Substitutions in a minibinder against a Shewanella death domain-containing protein

The target was a death domain-containing protein from Shewanella, possibly a single domain of it.

Target sequence: MNEIIFETSWGEKLCFSPLISKAIADKFDIESEEWQGLADMEFNSAASLVSRLGKRLPTSTELHELHLWLTKTSDRSWPIGVNAIWSSTKSRNGCHCSVLLFNANCDADNDSRHCFVSCVSTICAEA

Starting binder sequence: MREIVEEVVRYMRDYLRRHPMSREEIFEIFSLMFSYKAWRRGIEVSEEEIAEAFEEFLRILRQ

A model of the two together, with the target as the first chain:
């Protein structure tokens, strides 16, 4: 599983980290469950972890763009159907949106649910 | 078991209509999705049980 770099439909170049492993979550003492080496965690754990990595959670719109890119390229290195990925997009109190990359399904999930995590960063183009 | 298969059908049906895939490709995705959902429910599944669930999944897709 490799990082993914692409340009969004609005012209922004994004870099998505591989799905965060249990080993990485443990290195930062972030509470998580483990599914086949991947960390599965509550929203606040995800937000804390990405902040400590100097990165951010993707918005639900950014995850939708990732879904489109994965669909277009037919990339099979990511387990896109297993669980949703946390987004920074706030819903109701105590809820954030999560996105299942397989079908771009976006749900408002209680922050106590466990989802996978990918960090995102914007790559600045040199003028 | 059947509840999990029906849930996976709900996630995959519309995508498969738009994006034709080989049986082997569908099985790879189904196997991971089914295994995760079973794991979350505390259900241990064998490879044989996954294969049986996949046949049920295909049967439901034809309906």
């Amino acid at each position: 599983m490799n990082e993914i770099i692409f340009e969004t439909s609005w012209g922004e170049k994004l870099c998505f980290s591989p799905l965060i492993s249990k080993a990485i979550a443990d290195k930062f003492d972030i509470e998580s469950e483990e599914w086949q080496g991947l960390a599965d965690m509550e929203f606040n754990s995800a937000a804390s972890l990405v902040s400590r990595l100097g990165k951010r959670l993707p918005t639900s719109t950014e995850l939708h763009e990732l879904h489109l890119w994965l669909t277009k390229t037919s990339d099979r290195s990511w387990p896109i159907g297993v669980n949703a990925i946390w987004s920074s997009t706030k819903s109701r109190n105590g809820c954030h949106c999560s996105v299942l990359l397989f079908n771009a399904n976006c749900d408002a999930d209680n922050d106590s649910r466990h989802c996978f995590v990918s960090c995102v960063s914007t790559i600045c183009a040199e003028a | 078991m059947r509840e999990i298969v029906e849930e996976v059908v709900r996630y995959m049906r519309d995508y498969l209509r738009r994006h034709p895939m080989s049986r082997e490709e569908i099985f790879e995705i189904f196997s991971l999705m089914f295994s995760y959902k079973a794991w979350r429910r505390g259900i241990e599944v064998s490879e044989e049980e996954i294969a049986e669930a996949f046949e049920e999944f295909l049967r439901i897709l034809r309906q």

Every structure and every gain, loss or lack of change described here was computed rather than measured.

The first variant, L32Y in the binder's second helix, was predicted to bind more weakly than the starting design. Leu32 had rested against the target's Trp35, Pro79 and Val82, whereas the tyrosine variant could not be placed reliably. A larger ring with a polar tip may have suited this nonpolar patch poorly.

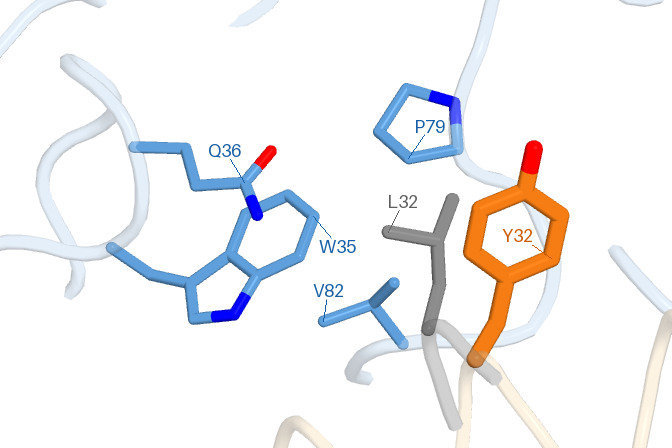
L32Y beside target Trp35, Gln36, Pro79 and Val82, with the old side chain gray, the new one orange and target residues blue. The close-ups each come from a single predicted structure, whose polar contacts are dashed; only those that persist from model to model count as bonds in the text.

Y11F, in the first helix, also gave a poorer predicted binder. Tyr11 had lain against target Leu100 and made a backbone hydrogen bond to target Asn103. Removing its hydroxyl left the binding geometry uncertain, a result those contacts did not explain.

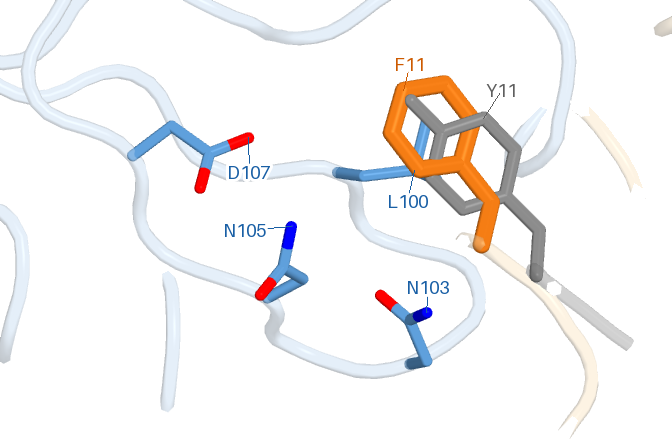
Y11F with target Leu100, Asn103, Asn105 and Asp107.

H19N, in the loop between the helices, left predicted binding about the same. His19 had only grazed target Thr71, and the asparagine made no lasting contact. Binder Trp39 also lost its contact with target Glu33. Neither interaction appeared to matter much in the starting design, which was retained.

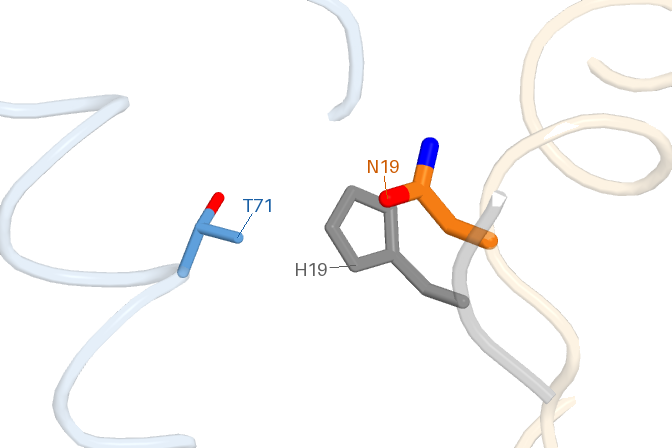
H19N near target Thr71.

With R40A in the second helix, the modelled interaction became much weaker. Arg40 had formed salt bridges with the target's Glu33 and Asp40. Alanine has neither the charge nor the reach to pair with these carboxylates, which probably explained why no dependable complex emerged.

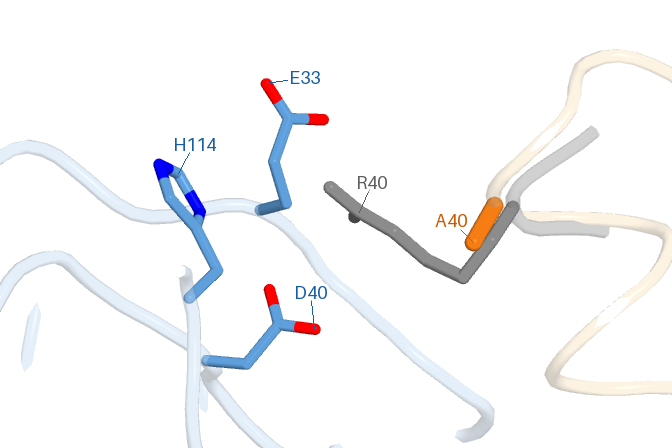
R40A with target Glu33, Asp40 and His114.

Y15Q, in the first helix, was predicted to bind much more tightly and became the working design. Tyr15 had contacted only Phe102 on the target. Gln15 kept that contact, added one with Asn103 and hydrogen-bonded to Thr71. Binder Leu16 and Met21 now also reached Phe102, and His19 settled against Thr71, although binder Tyr36 no longer packed against Asp40 and Trp39 left Glu33. The slimmer, flexible amide seemed to satisfy a polar partner while letting its neighbours approach the target.

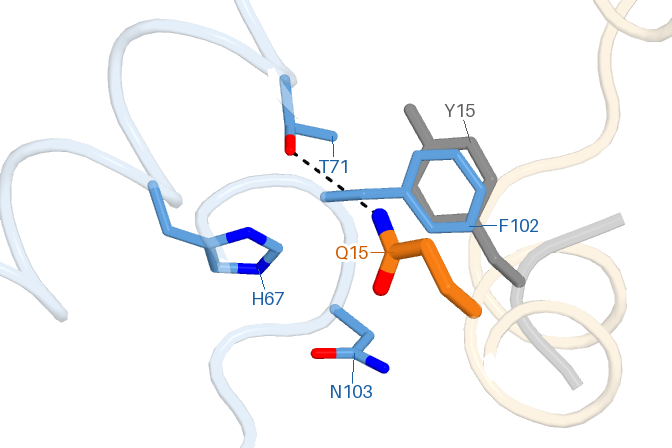
Y15Q among target His67, Thr71, Phe102 and Asn103.

Introducing I29W into the second helix of this design produced a far poorer predicted binder. Ile29 had been one of several side chains around target Phe102. The variant had no well-defined position on the target, so the bulky indole may have been hard to accommodate in this particular sequence.

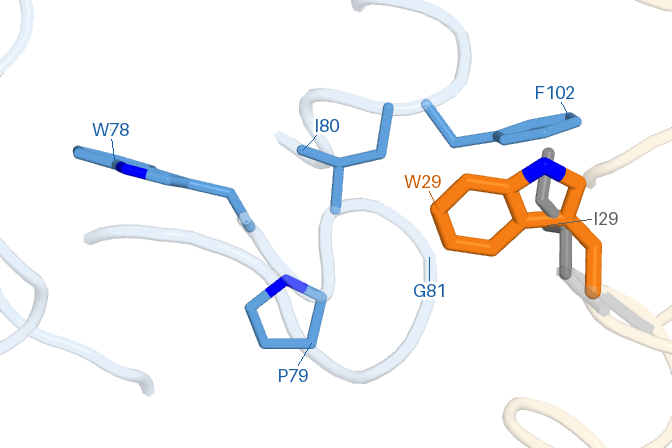
I29W with target Trp78, Pro79, Ile80, Gly81 and Phe102.

Y36V, further along the same helix, was greatly inferior by the score. Tyr36 had contacted the target's Trp35, Val82 and Asn83 and hydrogen-bonded to the last of these. No trustworthy complex was obtained with valine, which was probably too short to cover that surface.

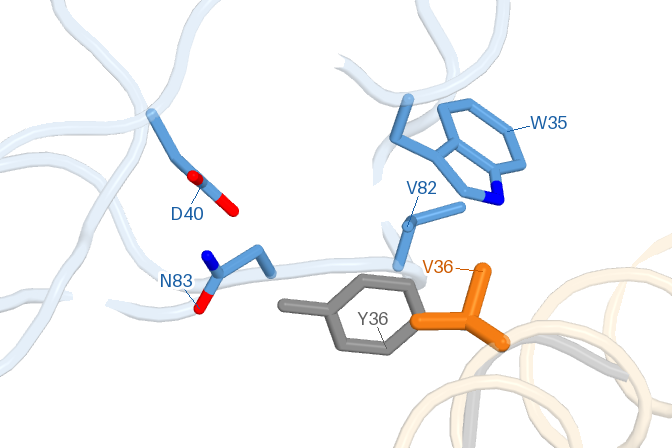
Y36V laid onto the earlier design's pose, with target Trp35, Asp40, Val82 and Asn83.

Together, L32F and Y36F made the modelled interaction far weaker. Binder Leu32 and Tyr36 had shared the target's Trp35 and Val82, and the double variant could not be positioned with confidence. Added bulk at position 32 might have been responsible, in line with L32Y, but so might the loss of the hydroxyl that had bonded to target Asn83.

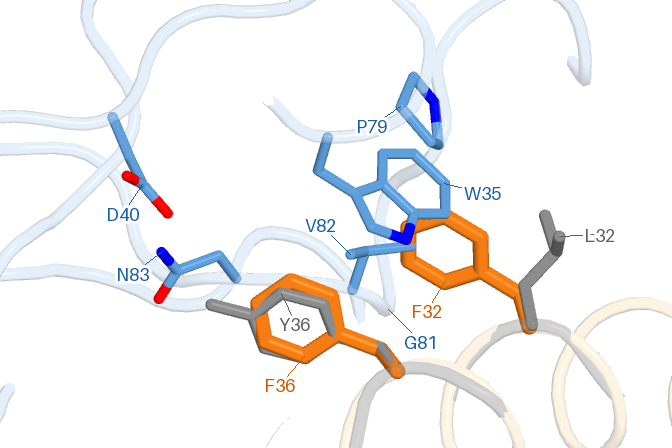
L32F and Y36F laid onto the earlier design's pose, with target Trp35, Asp40, Pro79, Gly81, Val82 and Asn83.

The variant combining R18F in the first helix with M33L in the second was predicted to bind much more weakly. Arg18 had made only marginal contact with target Asn103, while Met33 had lain over target Gly81. Branched leucine may have fitted that spot less well than flexible methionine, but the complex was unresolved and the two effects could not be separated.

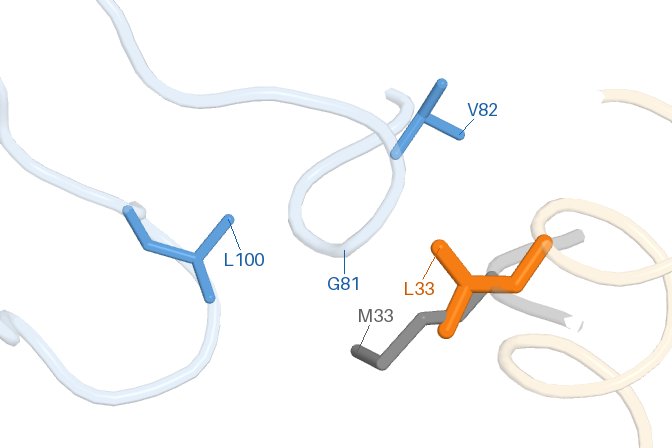
M33L with target Gly81, Val82 and Leu100.

I29Q gave a poorer predicted binder. Gln29 retained the isoleucine's contact with target Phe102 and also reached Ile80, while binder Leu16 lost touch with Phe102. Placing a polar amide between two hydrophobic side chains may have cost more than the added contact returned.

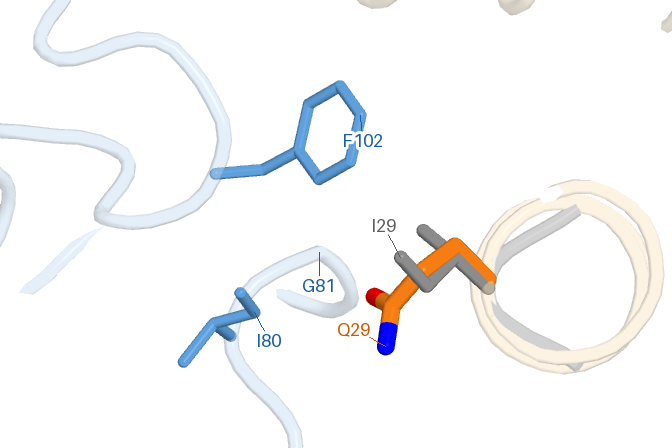
I29Q beside target Ile80, Gly81 and Phe102.

Y36W weakened the modelled interaction greatly. The tyrosine's contacts with target Trp35, Val82 and Asn83 gave way to an uncertain arrangement. Since both a smaller and a larger side chain had now fared badly, the site seemed to select for the shape of tyrosine more than for hydrophobic bulk.

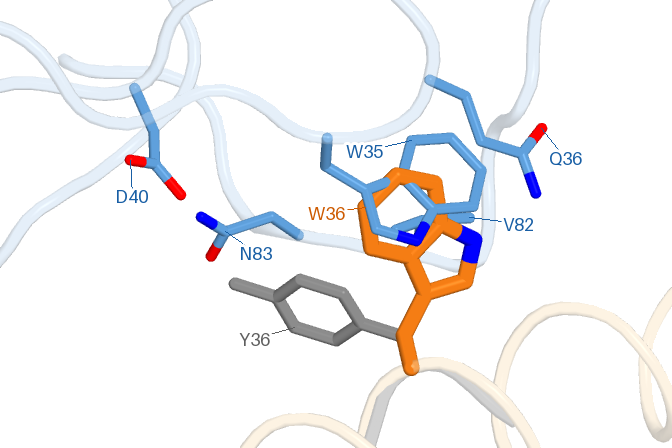
Y36W laid onto the earlier design's pose, with target Trp35, Gln36, Asp40, Val82 and Asn83.

Pairing M12F in the first helix with M21E in the loop gave a variant that was far inferior by the score. Both methionines had pressed against target Phe102, and no reliable placement was found without them. A rigid ring could have crowded that residue, and a carboxylate would have been a poor partner for it, but neither substitution was isolated.

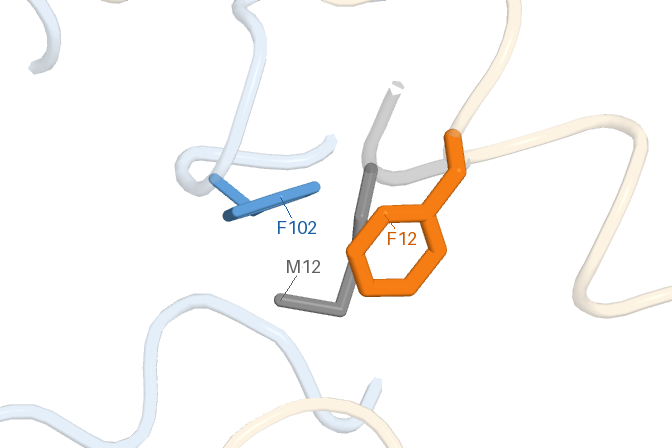
M12F next to target Phe102.

Y11I combined with I29W was predicted to bind more tightly, and both were carried into the working design. Ile11 preserved the contact with target Leu100 and the backbone hydrogen bond to Asn103, and it also reached Phe102. Trp29 spread from Phe102 to the target's Arg76 and Ile80. Binder Met33 gained contact with Phe102 as Leu16 lost it, and Tyr36 lost both its packing and its hydrogen bond with Asn83. Because I29W alone had been strongly unfavourable, the smaller residue at position 11 may have let the helices settle in a way that accommodated the indole. Y11I was not tested alone, so the gain could be assigned only to the pair.

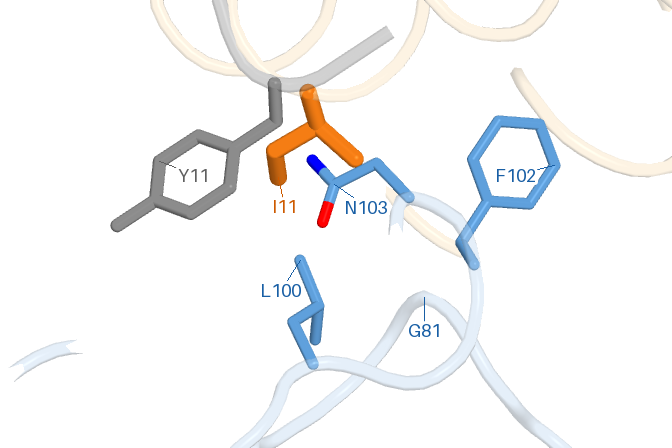
Y11I with target Gly81, Leu100, Phe102 and Asn103.

Against this new working design, H19S was a poorer predicted binder. His19 had rested on target Thr71, which the short serine only brushed. Unlike H19N, this substitution was made after the histidine had established that contact, so there was probably more to lose.

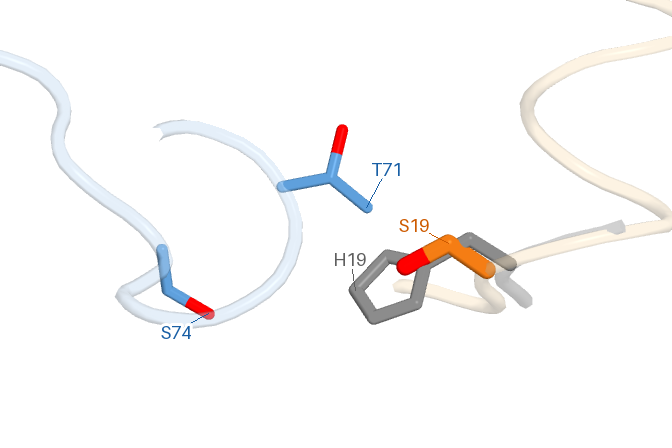
H19S near target Thr71 and Ser74.

The modelled interaction became much weaker with R10Q in the first helix and M33R in the second. Arg10 had been at the fringe of target Asn103, whereas Met33 had covered Gly81 and Phe102. The variant had no convincing binding geometry. Burying a charge on that nonpolar surface was a plausible cause, although a contribution from R10Q could not be excluded.

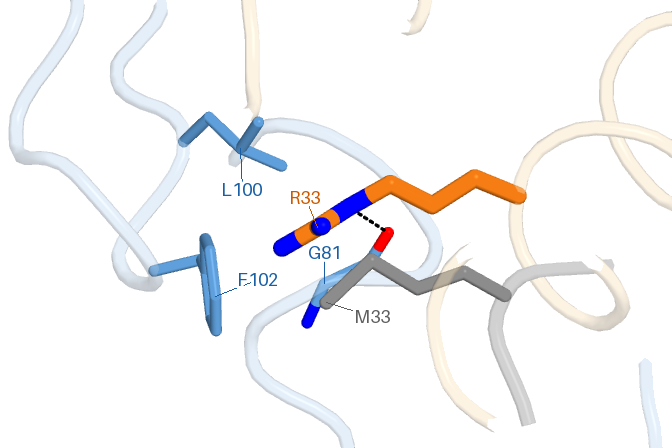
M33R with target Gly81, Leu100 and Phe102.

M12A was predicted to bind far more weakly. Alanine scarcely reached target Phe102, against which Met12 had been seated. Binder Ile11 also lost Phe102, and Trp29 lost Arg76 and Ile80. New contacts from binder Leu16 to Phe102 and Met33 to Val82, and a hydrogen bond from Tyr36 to Asp40, did not compensate. Met12 thus appeared to support the surrounding cluster as well as contacting the target itself.

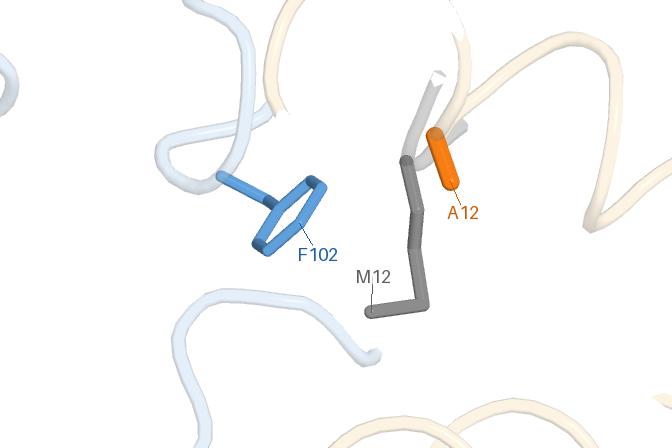
M12A next to target Phe102.

H19L was much inferior by the score. Leucine still lay against target Thr71, but binder Gln15 exchanged its hydrogen bond to Thr71 for one to the Phe102 backbone, and Leu32 lost target Pro79. Binder Tyr36 gained hydrogen bonds to Asp40 and Asn83. The contacts did not fully explain so large a decline, though histidine may have helped maintain the polar arrangement around Thr71.

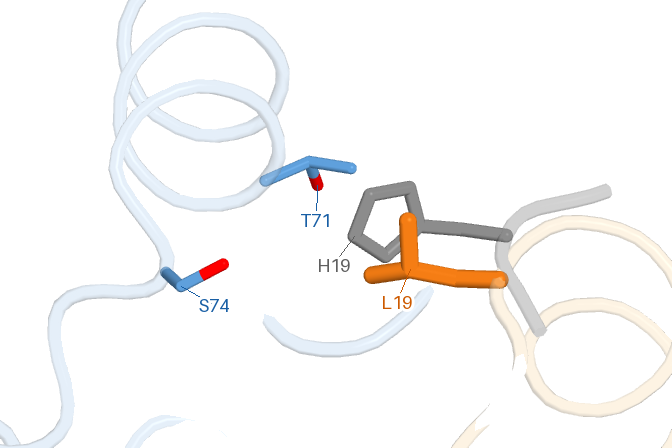
H19L near target Thr71 and Ser74.

L32A yielded a much poorer predicted binder. Alanine lost the leucine's contact with target Pro79 and only skimmed Trp35 and Val82. Binder Gln15 lost its hydrogen bond to Thr71, while Tyr36 gained packing against Asp40 and hydrogen bonds to Asp40 and Asn83. The patch was probably left underfilled, which, together with the aromatic variants, pointed to a preference for a medium-sized aliphatic residue.

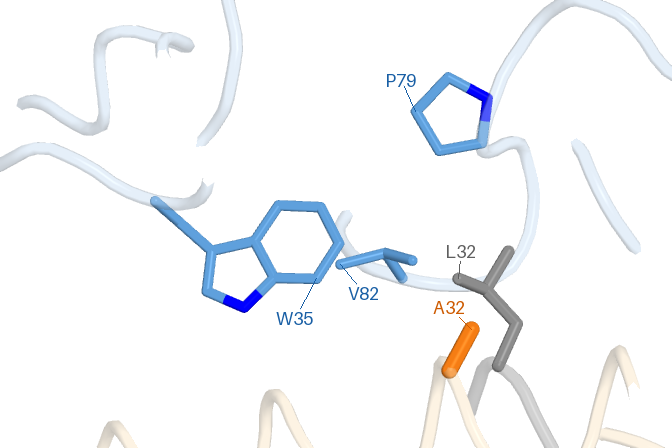
L32A with target Trp35, Pro79 and Val82.

With M33N, the modelled interaction was far weaker, and the binder could not be located reliably on the target. The short, polar asparagine was presumably unable to replace the nonpolar cover that Met33 had given to target Gly81 and Phe102.

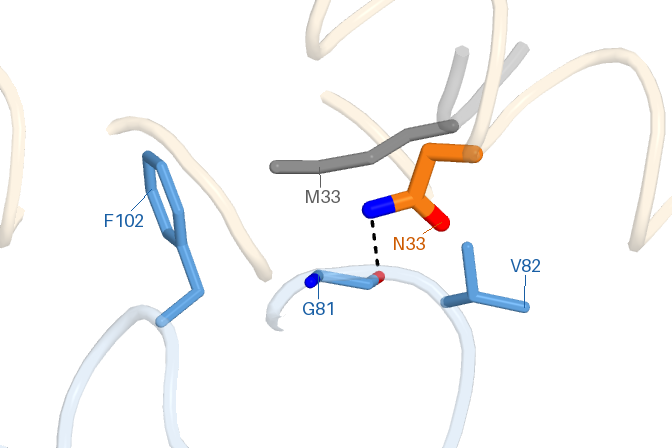
M33N with target Gly81, Val82 and Phe102.

The best design overall carried Y11I, Y15Q and I29W. It had a confidently modelled interface and was predicted to bind much more tightly than the starting design.

Final binder sequence: MREIVEEVVRIMRDQLRRHPMSREEIFEWFSLMFSYKAWRRGIEVSEEEIAEAFEEFLRILRQ

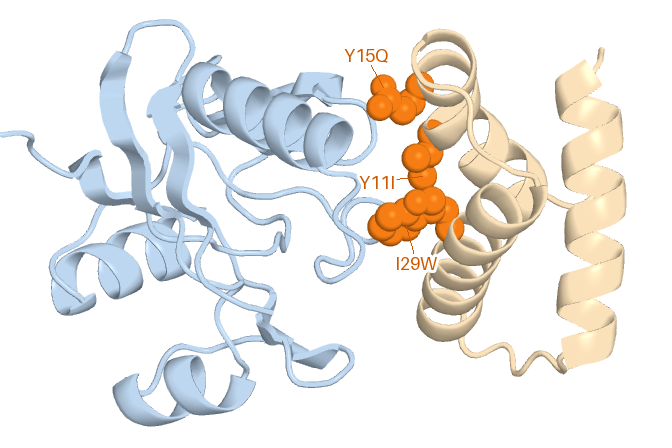
The final complex, with the target pale blue, the binder pale orange and the side chains that differ from the start as orange spheres.

The predictions favoured a largely nonpolar cluster around target Phe102, built from binder Ile11, Met12, Met21, Trp29 and Met33, with tryptophan at position 29 succeeding only alongside isoleucine at 11. At the cluster's edge, they favoured glutamine at 15 to hydrogen-bond with target Thr71, and histidine at 19 beside it. The target's Trp35 and Val82 were best served by leucine at 32 and tyrosine at 36, although extra hydrogen bonds from that tyrosine did not signal a better design. Its acidic Glu33 and Asp40 called for a long, positive side chain such as binder Arg40. Binder Glu25 paired with target Arg76 and Arg18 bonded to the Asn103 backbone, but neither was varied alone. The predictions argued against alanine at 12, 32 or 40, polar residues at 29 or 33, aromatic rings at 32, serine or leucine at 19, and smaller or larger replacements for Tyr36.